# Reviewing a helical minibinder for Wellingtonvirus dihydrofolate reductase

The target was dihydrofolate reductase from Wellingtonvirus, a member of the enzyme family that reduces dihydrofolate to tetrahydrofolate.

Target sequence: MKITVIAAVDNQWGLGKDNKLAWRLPRDFQWFKEQTMGKMVVMGRKTFESIGSKPLPNRRNWVITRDSRNVVPAQGTEYGVGIITKPDELLLIADSWKEKEVVIIGGAEVYEMFLEHADRILITHVDTEIEGGADAVFPQFDRNLYNQRSLLHVPADDKHAHDFTVVEYTKK

Starting binder, 75 residues: NEEIKKVERQLLKTRIDLQGFMFNRGELIDERKAGESGRSEKYYEDELAYHNKGIKMHKQMFDYLEDLKEELEAQ

The site on the target combined a helical face (Glu89, Leu92, Ile93, Ser96 and Trp97), strand residues including Arg60, Trp62 and Ile83, and a loop around Tyr79. The starting binder lay across it mainly with helix 1.

All structures and binding outcomes here came from computation, and none from experiment. Each candidate was made from the best design so far, called the template, and compared with it.

## Helix 1 and the target's helical face

The first candidate changed binder Leu28 to Val, at a helix 1 position with no persistent target contact. Predicted affinity increased, and this became the template. Val28 made no steady contact either, but other residues rearranged. Binder Arg15, Met22 and Gly26 gained contacts with target Ile83, Gly80 and Tyr79, respectively, while binder Ile16, Met22 and Phe23 lost those with target Trp97, Tyr79 and Trp62. Any benefit was presumably indirect, and the contacts did not establish its cause.

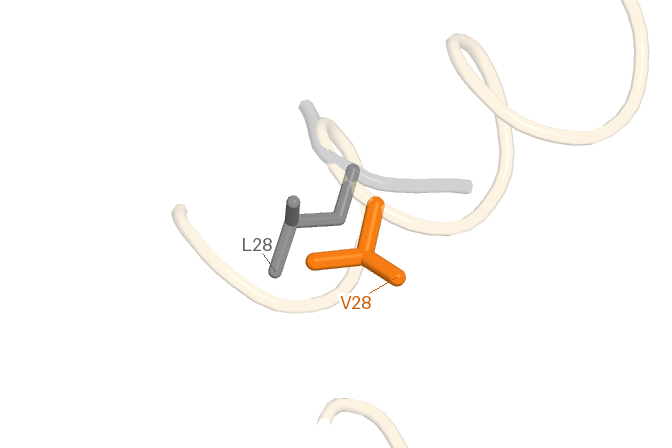
Binder Leu28 to Val, with no target residue near enough to draw; close-ups show the old side chain in gray, the new in orange and target residues in blue. These views use one predicted model apiece and draw its polar contacts as dashes; the description keeps to bonds found in a majority of the models.

Binder Leu12, which rested against target Glu89, Leu92 and Ile93, was next changed to Phe. Predicted affinity decreased. The ring kept the same neighbours, but the binder shifted. It recovered the three contacts lost with Val28, while losing binder Glu8's salt bridge to target Lys86 and binder Arg15's hold on target Ile83. The bulkier side chain probably displaced this end of the helix.

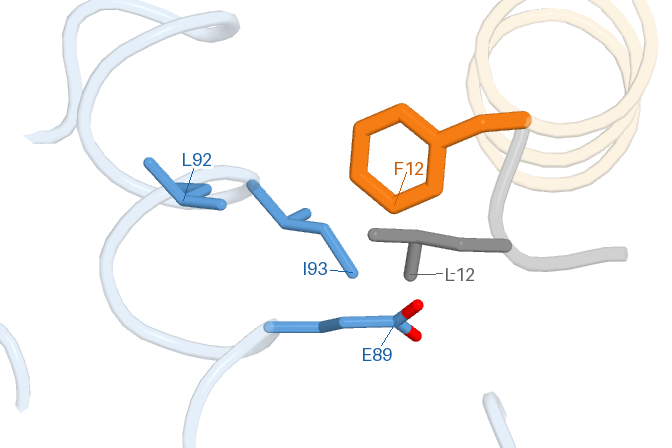
Binder Leu12 to Phe, beside target Glu89, Leu92 and Ile93.

Another candidate combined Leu12 to Phe with Ile16 to Phe. In the template, binder Leu12 held the same patch, and Ile16, one turn along, touched target Ile93 and Ser96. Predicted affinity decreased sharply, and no reliable binding arrangement emerged. Two rings may have crowded the target helix, though the pair could not show which mattered more.

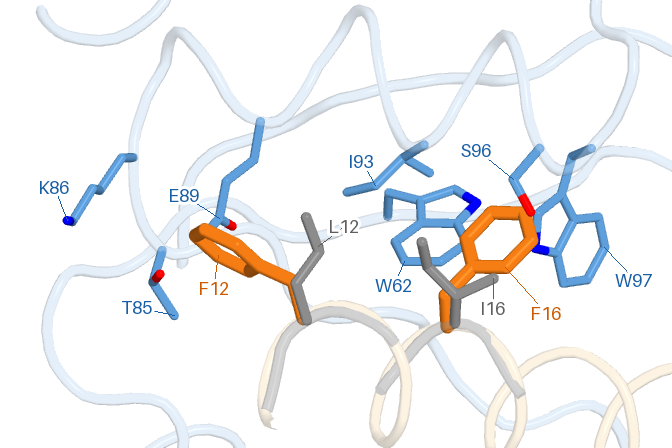
Binder Leu12 to Phe and Ile16 to Phe, overlaid on the template near target Trp62, Glu89, Ile93 and Trp97.

Ile16 to Phe was then tested alone, again altering the binder residue against target Ile93 and Ser96. There was a large decrease in predicted affinity, with the binder's placement again uncertain. This replacement was therefore sufficient to disrupt the modelled interface, perhaps because the space could not accommodate a rigid ring.

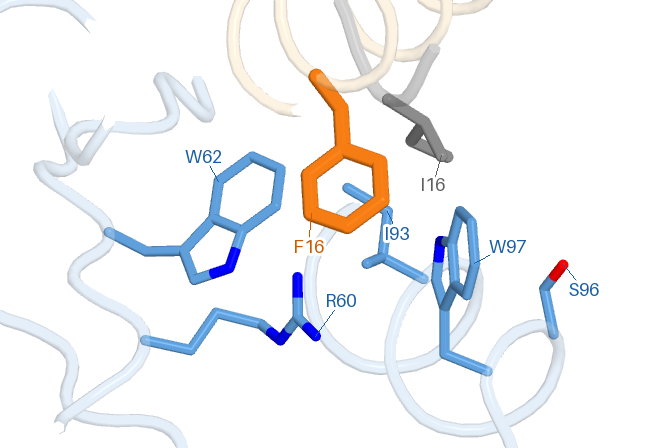
Binder Ile16 to Phe, near target Trp62, Ile93, Ser96 and Trp97.

## Helix 1 across the target's strands and loop

Binder Phe23 lay against target Arg60, Tyr79 and Trp97, with a backbone hydrogen bond to Tyr79. Changing Phe23 to Trp increased predicted affinity, and the replacement was carried forward. Trp23 kept all three packing partners and reached target Arg59, although the backbone bond was no longer seen. Binder Arg15 also gained target Thr85, and binder Gln19 gained target Gly80. The broader indole ring likely covered more of this surface, where both arginine and aromatic side chains can lie against a flat face.

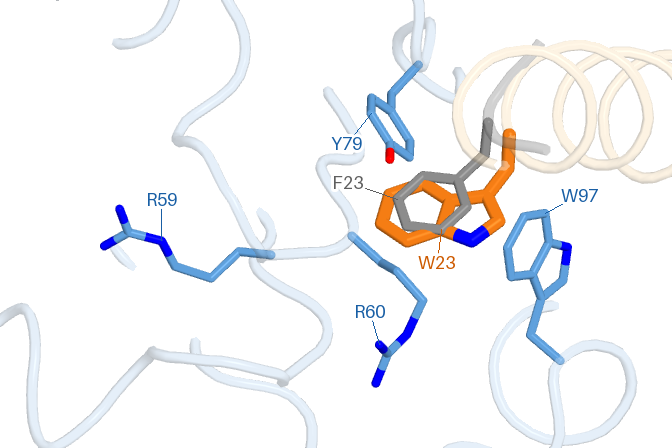
Binder Phe23 to Trp, among target Arg59, Arg60, Tyr79 and Trp97.

The next candidate paired Gln19 to Phe with Met22 to Gln. Binder Gln19 had touched target Trp62, Gly80, Val81, Gly82 and Trp97, and hydrogen-bonded to the backbone of target Tyr79, Val81 and Gly82. Binder Met22 had touched target Gly80. Predicted affinity increased, so both replacements entered the template.

Phe19 gave up the hydrogen bonds but kept the packing and added target Arg60. Gln22 still touched target Gly80, while binder Arg15 lost target Thr85. A ring plausibly suited a surface formed by tryptophans and the exposed backbone of glycines, but neither replacement was tested alone, so the gain belonged to the pair.

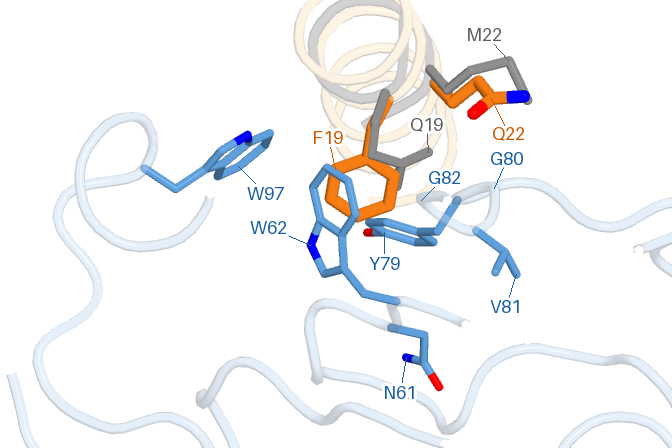
Binder Gln19 to Phe and Met22 to Gln, near target Trp62, Tyr79, Gly80, Val81, Gly82 and Trp97.

Phe19 to Leu followed, altering the binder residue that spanned target Arg60, Trp62, Gly80 to Gly82 and Trp97. Predicted affinity decreased steeply, and the complex could not be modelled with confidence. Hydrophobicity alone seemed insufficient, since Leu offered neither the flat face of Phe nor the hydrogen bonds of the earlier Gln.

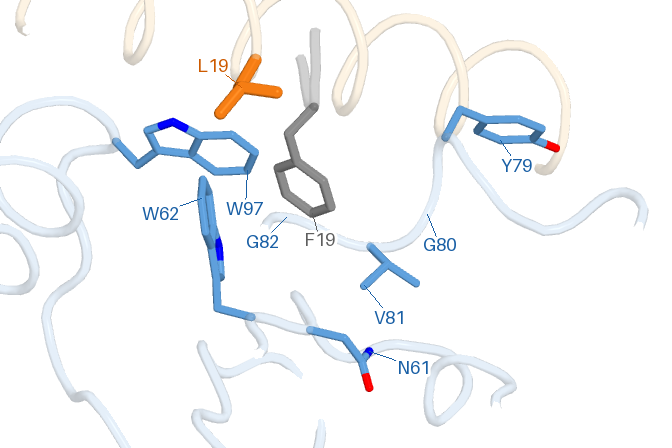
Binder Phe19 to Leu, near target Trp62, Gly80, Val81, Gly82 and Trp97.

Binder Ile16, still against target Ile93 and Ser96, was changed to Glu. The result was a decrease in predicted affinity. Glu16 touched target Trp62, Ile93 and Trp97 and hydrogen-bonded to Ser96 and Trp97, while binder Leu12 lost target Leu92. The new bonds probably did not repay the cost of removing water from a charge in largely nonpolar surroundings. Together with the Phe result, this suggested a preference for a compact hydrophobic residue.

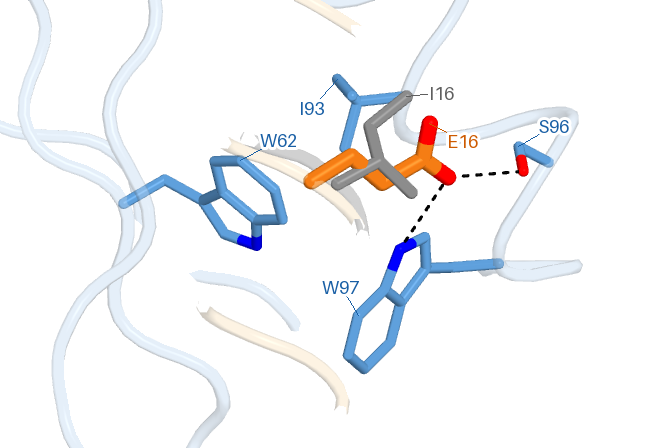
Binder Ile16 to Glu, beside target Trp62, Ile93, Ser96 and Trp97.

Trp23 to Ile replaced the binder ring that met target Arg59, Arg60, Tyr79 and Trp97. Predicted affinity decreased greatly. Ile23 retained only Tyr79 and Trp97. Binder Arg25 gained a hydrogen bond to the backbone of target Glu78, but binder Phe19 lost target Gly80, and binder Phe62 and Asp63 lost interactions with target Arg69. The series of Ile, Phe and Trp suggested that position 23 rewarded aromatic area that reached the arginines.

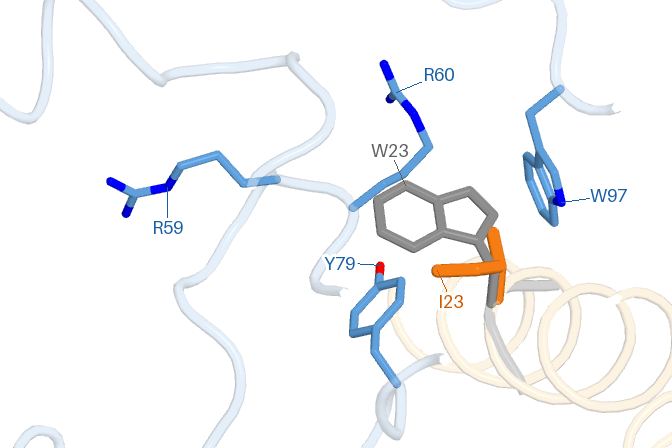
Binder Trp23 to Ile, with target Arg59, Arg60, Tyr79 and Trp97.

One candidate joined Leu12 to Met with Gly26 to Asp. Binder Leu12 had contacted target Glu89, Leu92 and Ile93, and the backbone of binder Gly26 had hydrogen-bonded to target Tyr79. A large decrease in predicted affinity followed.

Met12 no longer touched target Ile93, while Asp26 lay against target Tyr79 and hydrogen-bonded to the backbone of target Gly80. Binder Arg15, Arg25 and Ile29 gained contacts, but binder Trp23 lost target Tyr79, and helix 2 loosened from target Arg69. Poorer packing at position 12 or crowding of the loop at position 26 could each have contributed.

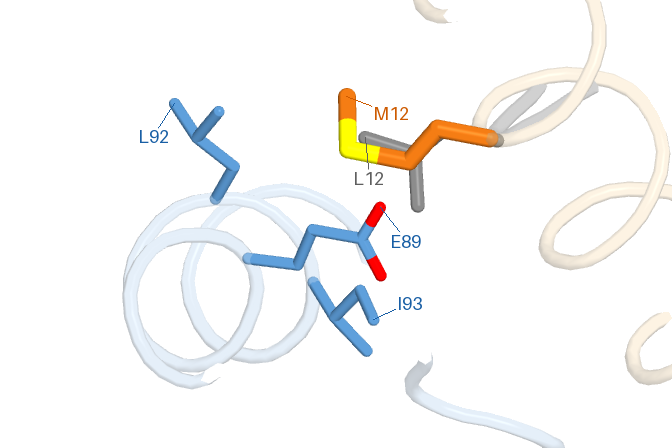
Binder Leu12 to Met, beside target Glu89, Leu92 and Ile93.

## Both binder helices, from core to rim

In binder helix 2, Lys42 had no lasting target contact, and the replacement was Lys42 to Glu. Predicted affinity was essentially unchanged, and the template stayed as it was. Glu42 also stayed clear of the target, which likely explained why reversing the charge mattered so little.

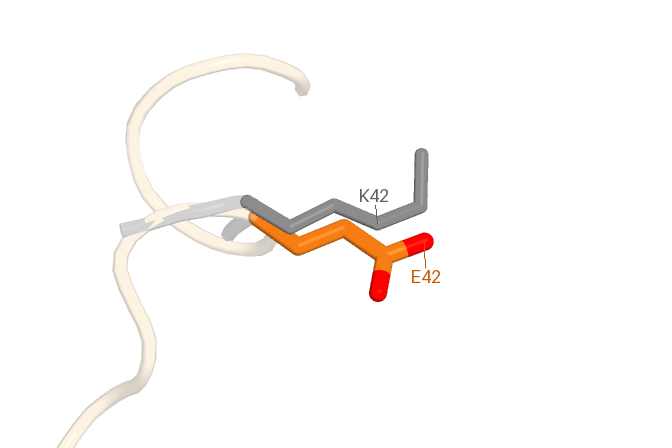
Binder Lys42 to Glu, with no target residue near enough to draw.

Phe19 to Val returned to the binder position facing target Arg60, Trp62, Gly80 to Gly82 and Trp97. Predicted affinity decreased sharply, with no dependable model of the complex. Like Leu, Val lacked both a ring and side-chain hydrogen bonding, and it was probably also too short to span this surface.

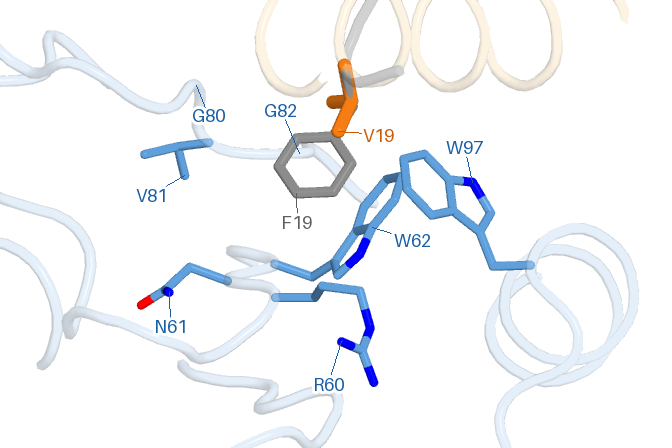
Binder Phe19 to Val, near target Arg60, Trp62, Gly80, Val81, Gly82 and Trp97.

Arg15 to Leu was tried together with Glu27 to Asp. Binder Arg15 had formed a salt bridge with target Glu89, packed against target Ile83 and hydrogen-bonded to its backbone. Binder Glu27 had leaned on target Tyr79. Predicted affinity decreased. Leu15 kept only the packing with Ile83, Asp27 hydrogen-bonded to Tyr79, and binder Phe62 and Asp63 lost target Arg69. Losing the arginine's polar links was a plausible cause, but the two replacements were not separated.

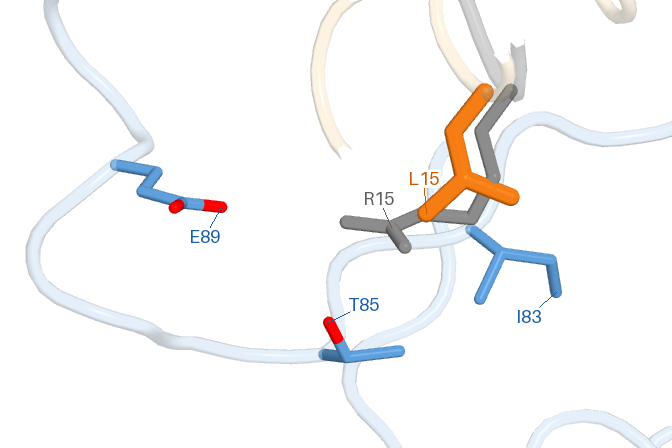
Binder Arg15 to Leu, near target Ile83, Thr85 and Glu89.

Binder Phe62, on helix 2 against target Ser68 and Arg69, was changed to Tyr. Predicted affinity held about level, and Phe was retained. Tyr62 hydrogen-bonded to target Ser68 in place of the packing, and binder Arg15 gained target Thr85. Binder Asp63 lost its bonds to target Arg69, and binder Glu66 its bond to target Ser68. The gains and losses may have roughly cancelled.

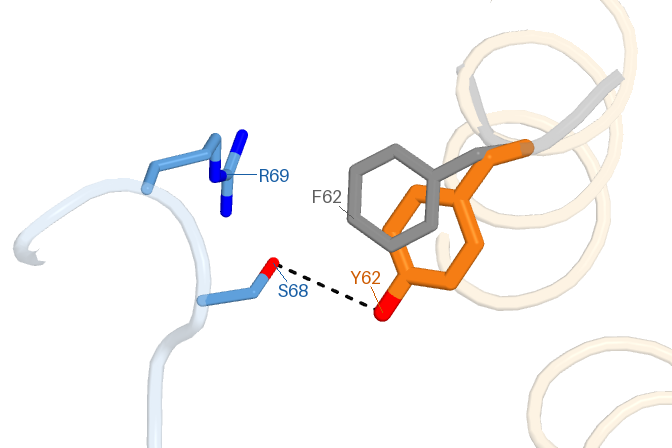
Binder Phe62 to Tyr, beside target Ser68 and Arg69.

Lys33 to Gln altered a binder helix 1 residue that only grazed target Glu78. Predicted affinity scarcely moved, and the replacement was not kept. Gln33 had no steady contact, suggesting that the fleeting charge pairing had contributed little.

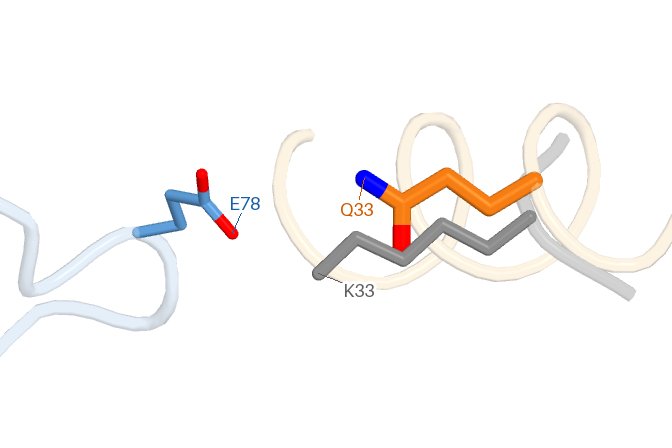
Binder Lys33 to Gln, near target Glu78.

Binder Arg25, which just brushed target Thr77 and Glu78, was changed to Ala. This left predicted affinity about the same and the template unaltered. Ala25 made no regular contact, so the long, charged side chain appeared dispensable at this edge.

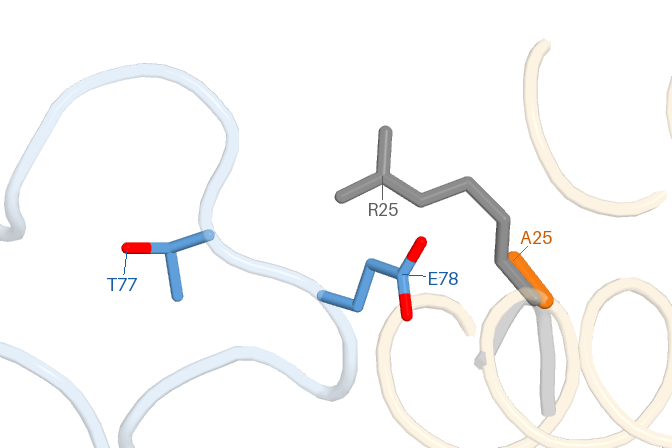
Binder Arg25 to Ala, near target Thr77 and Glu78.

## The complex as a whole

The best design carried Leu28 to Val, Phe23 to Trp, Gln19 to Phe and Met22 to Gln. Its predicted affinity was far higher than the starting binder's, and its interface was modelled with confidence.

Final binder: NEEIKKVERQLLKTRIDLFGFQWNRGEVIDERKAGESGRSEKYYEDELAYHNKGIKMHKQMFDYLEDLKEELEAQ

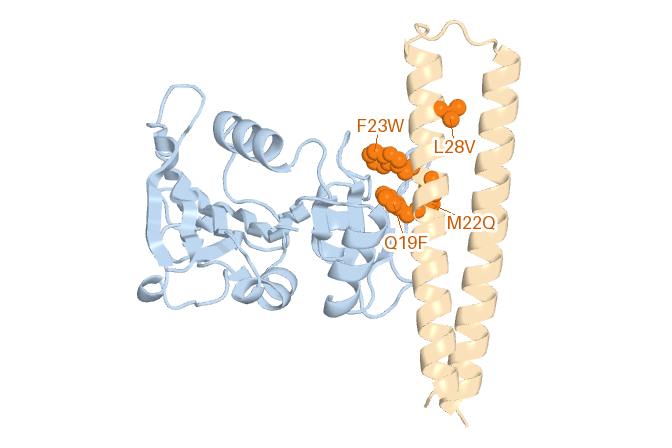
The whole final complex, with the target in pale blue, the binder in pale orange and side chains that differ from the start as orange spheres.

## What the predictions favored

The predictions favored two aromatic residues at the centre of binder helix 1: Phe19 across target Trp62, Trp97 and Gly80 to Gly82, and Trp23 against target Arg59, Arg60, Tyr79 and Trp97. Beside them, medium-sized aliphatic residues, Leu12 and Ile16, best suited the patch around target Ile93.

Polar contacts framed this core, with binder Glu8 paired to target Lys86 and binder Arg15 to target Glu89. On helix 2, binder Asp63, Asp67 and Glu70 formed salt bridges with target Arg69, though their individual value was untested. Binder positions 25, 33, 42 and 62 tolerated the replacements tried.

The predictions argued against aliphatic replacements at binder positions 19 and 23, Phe at 12 or 16, and a negative charge at 16. More tentatively, since each was changed only as part of a pair, they supported keeping binder Arg15 and leaving Gly26 free of a side chain beside the target's Tyr79 loop.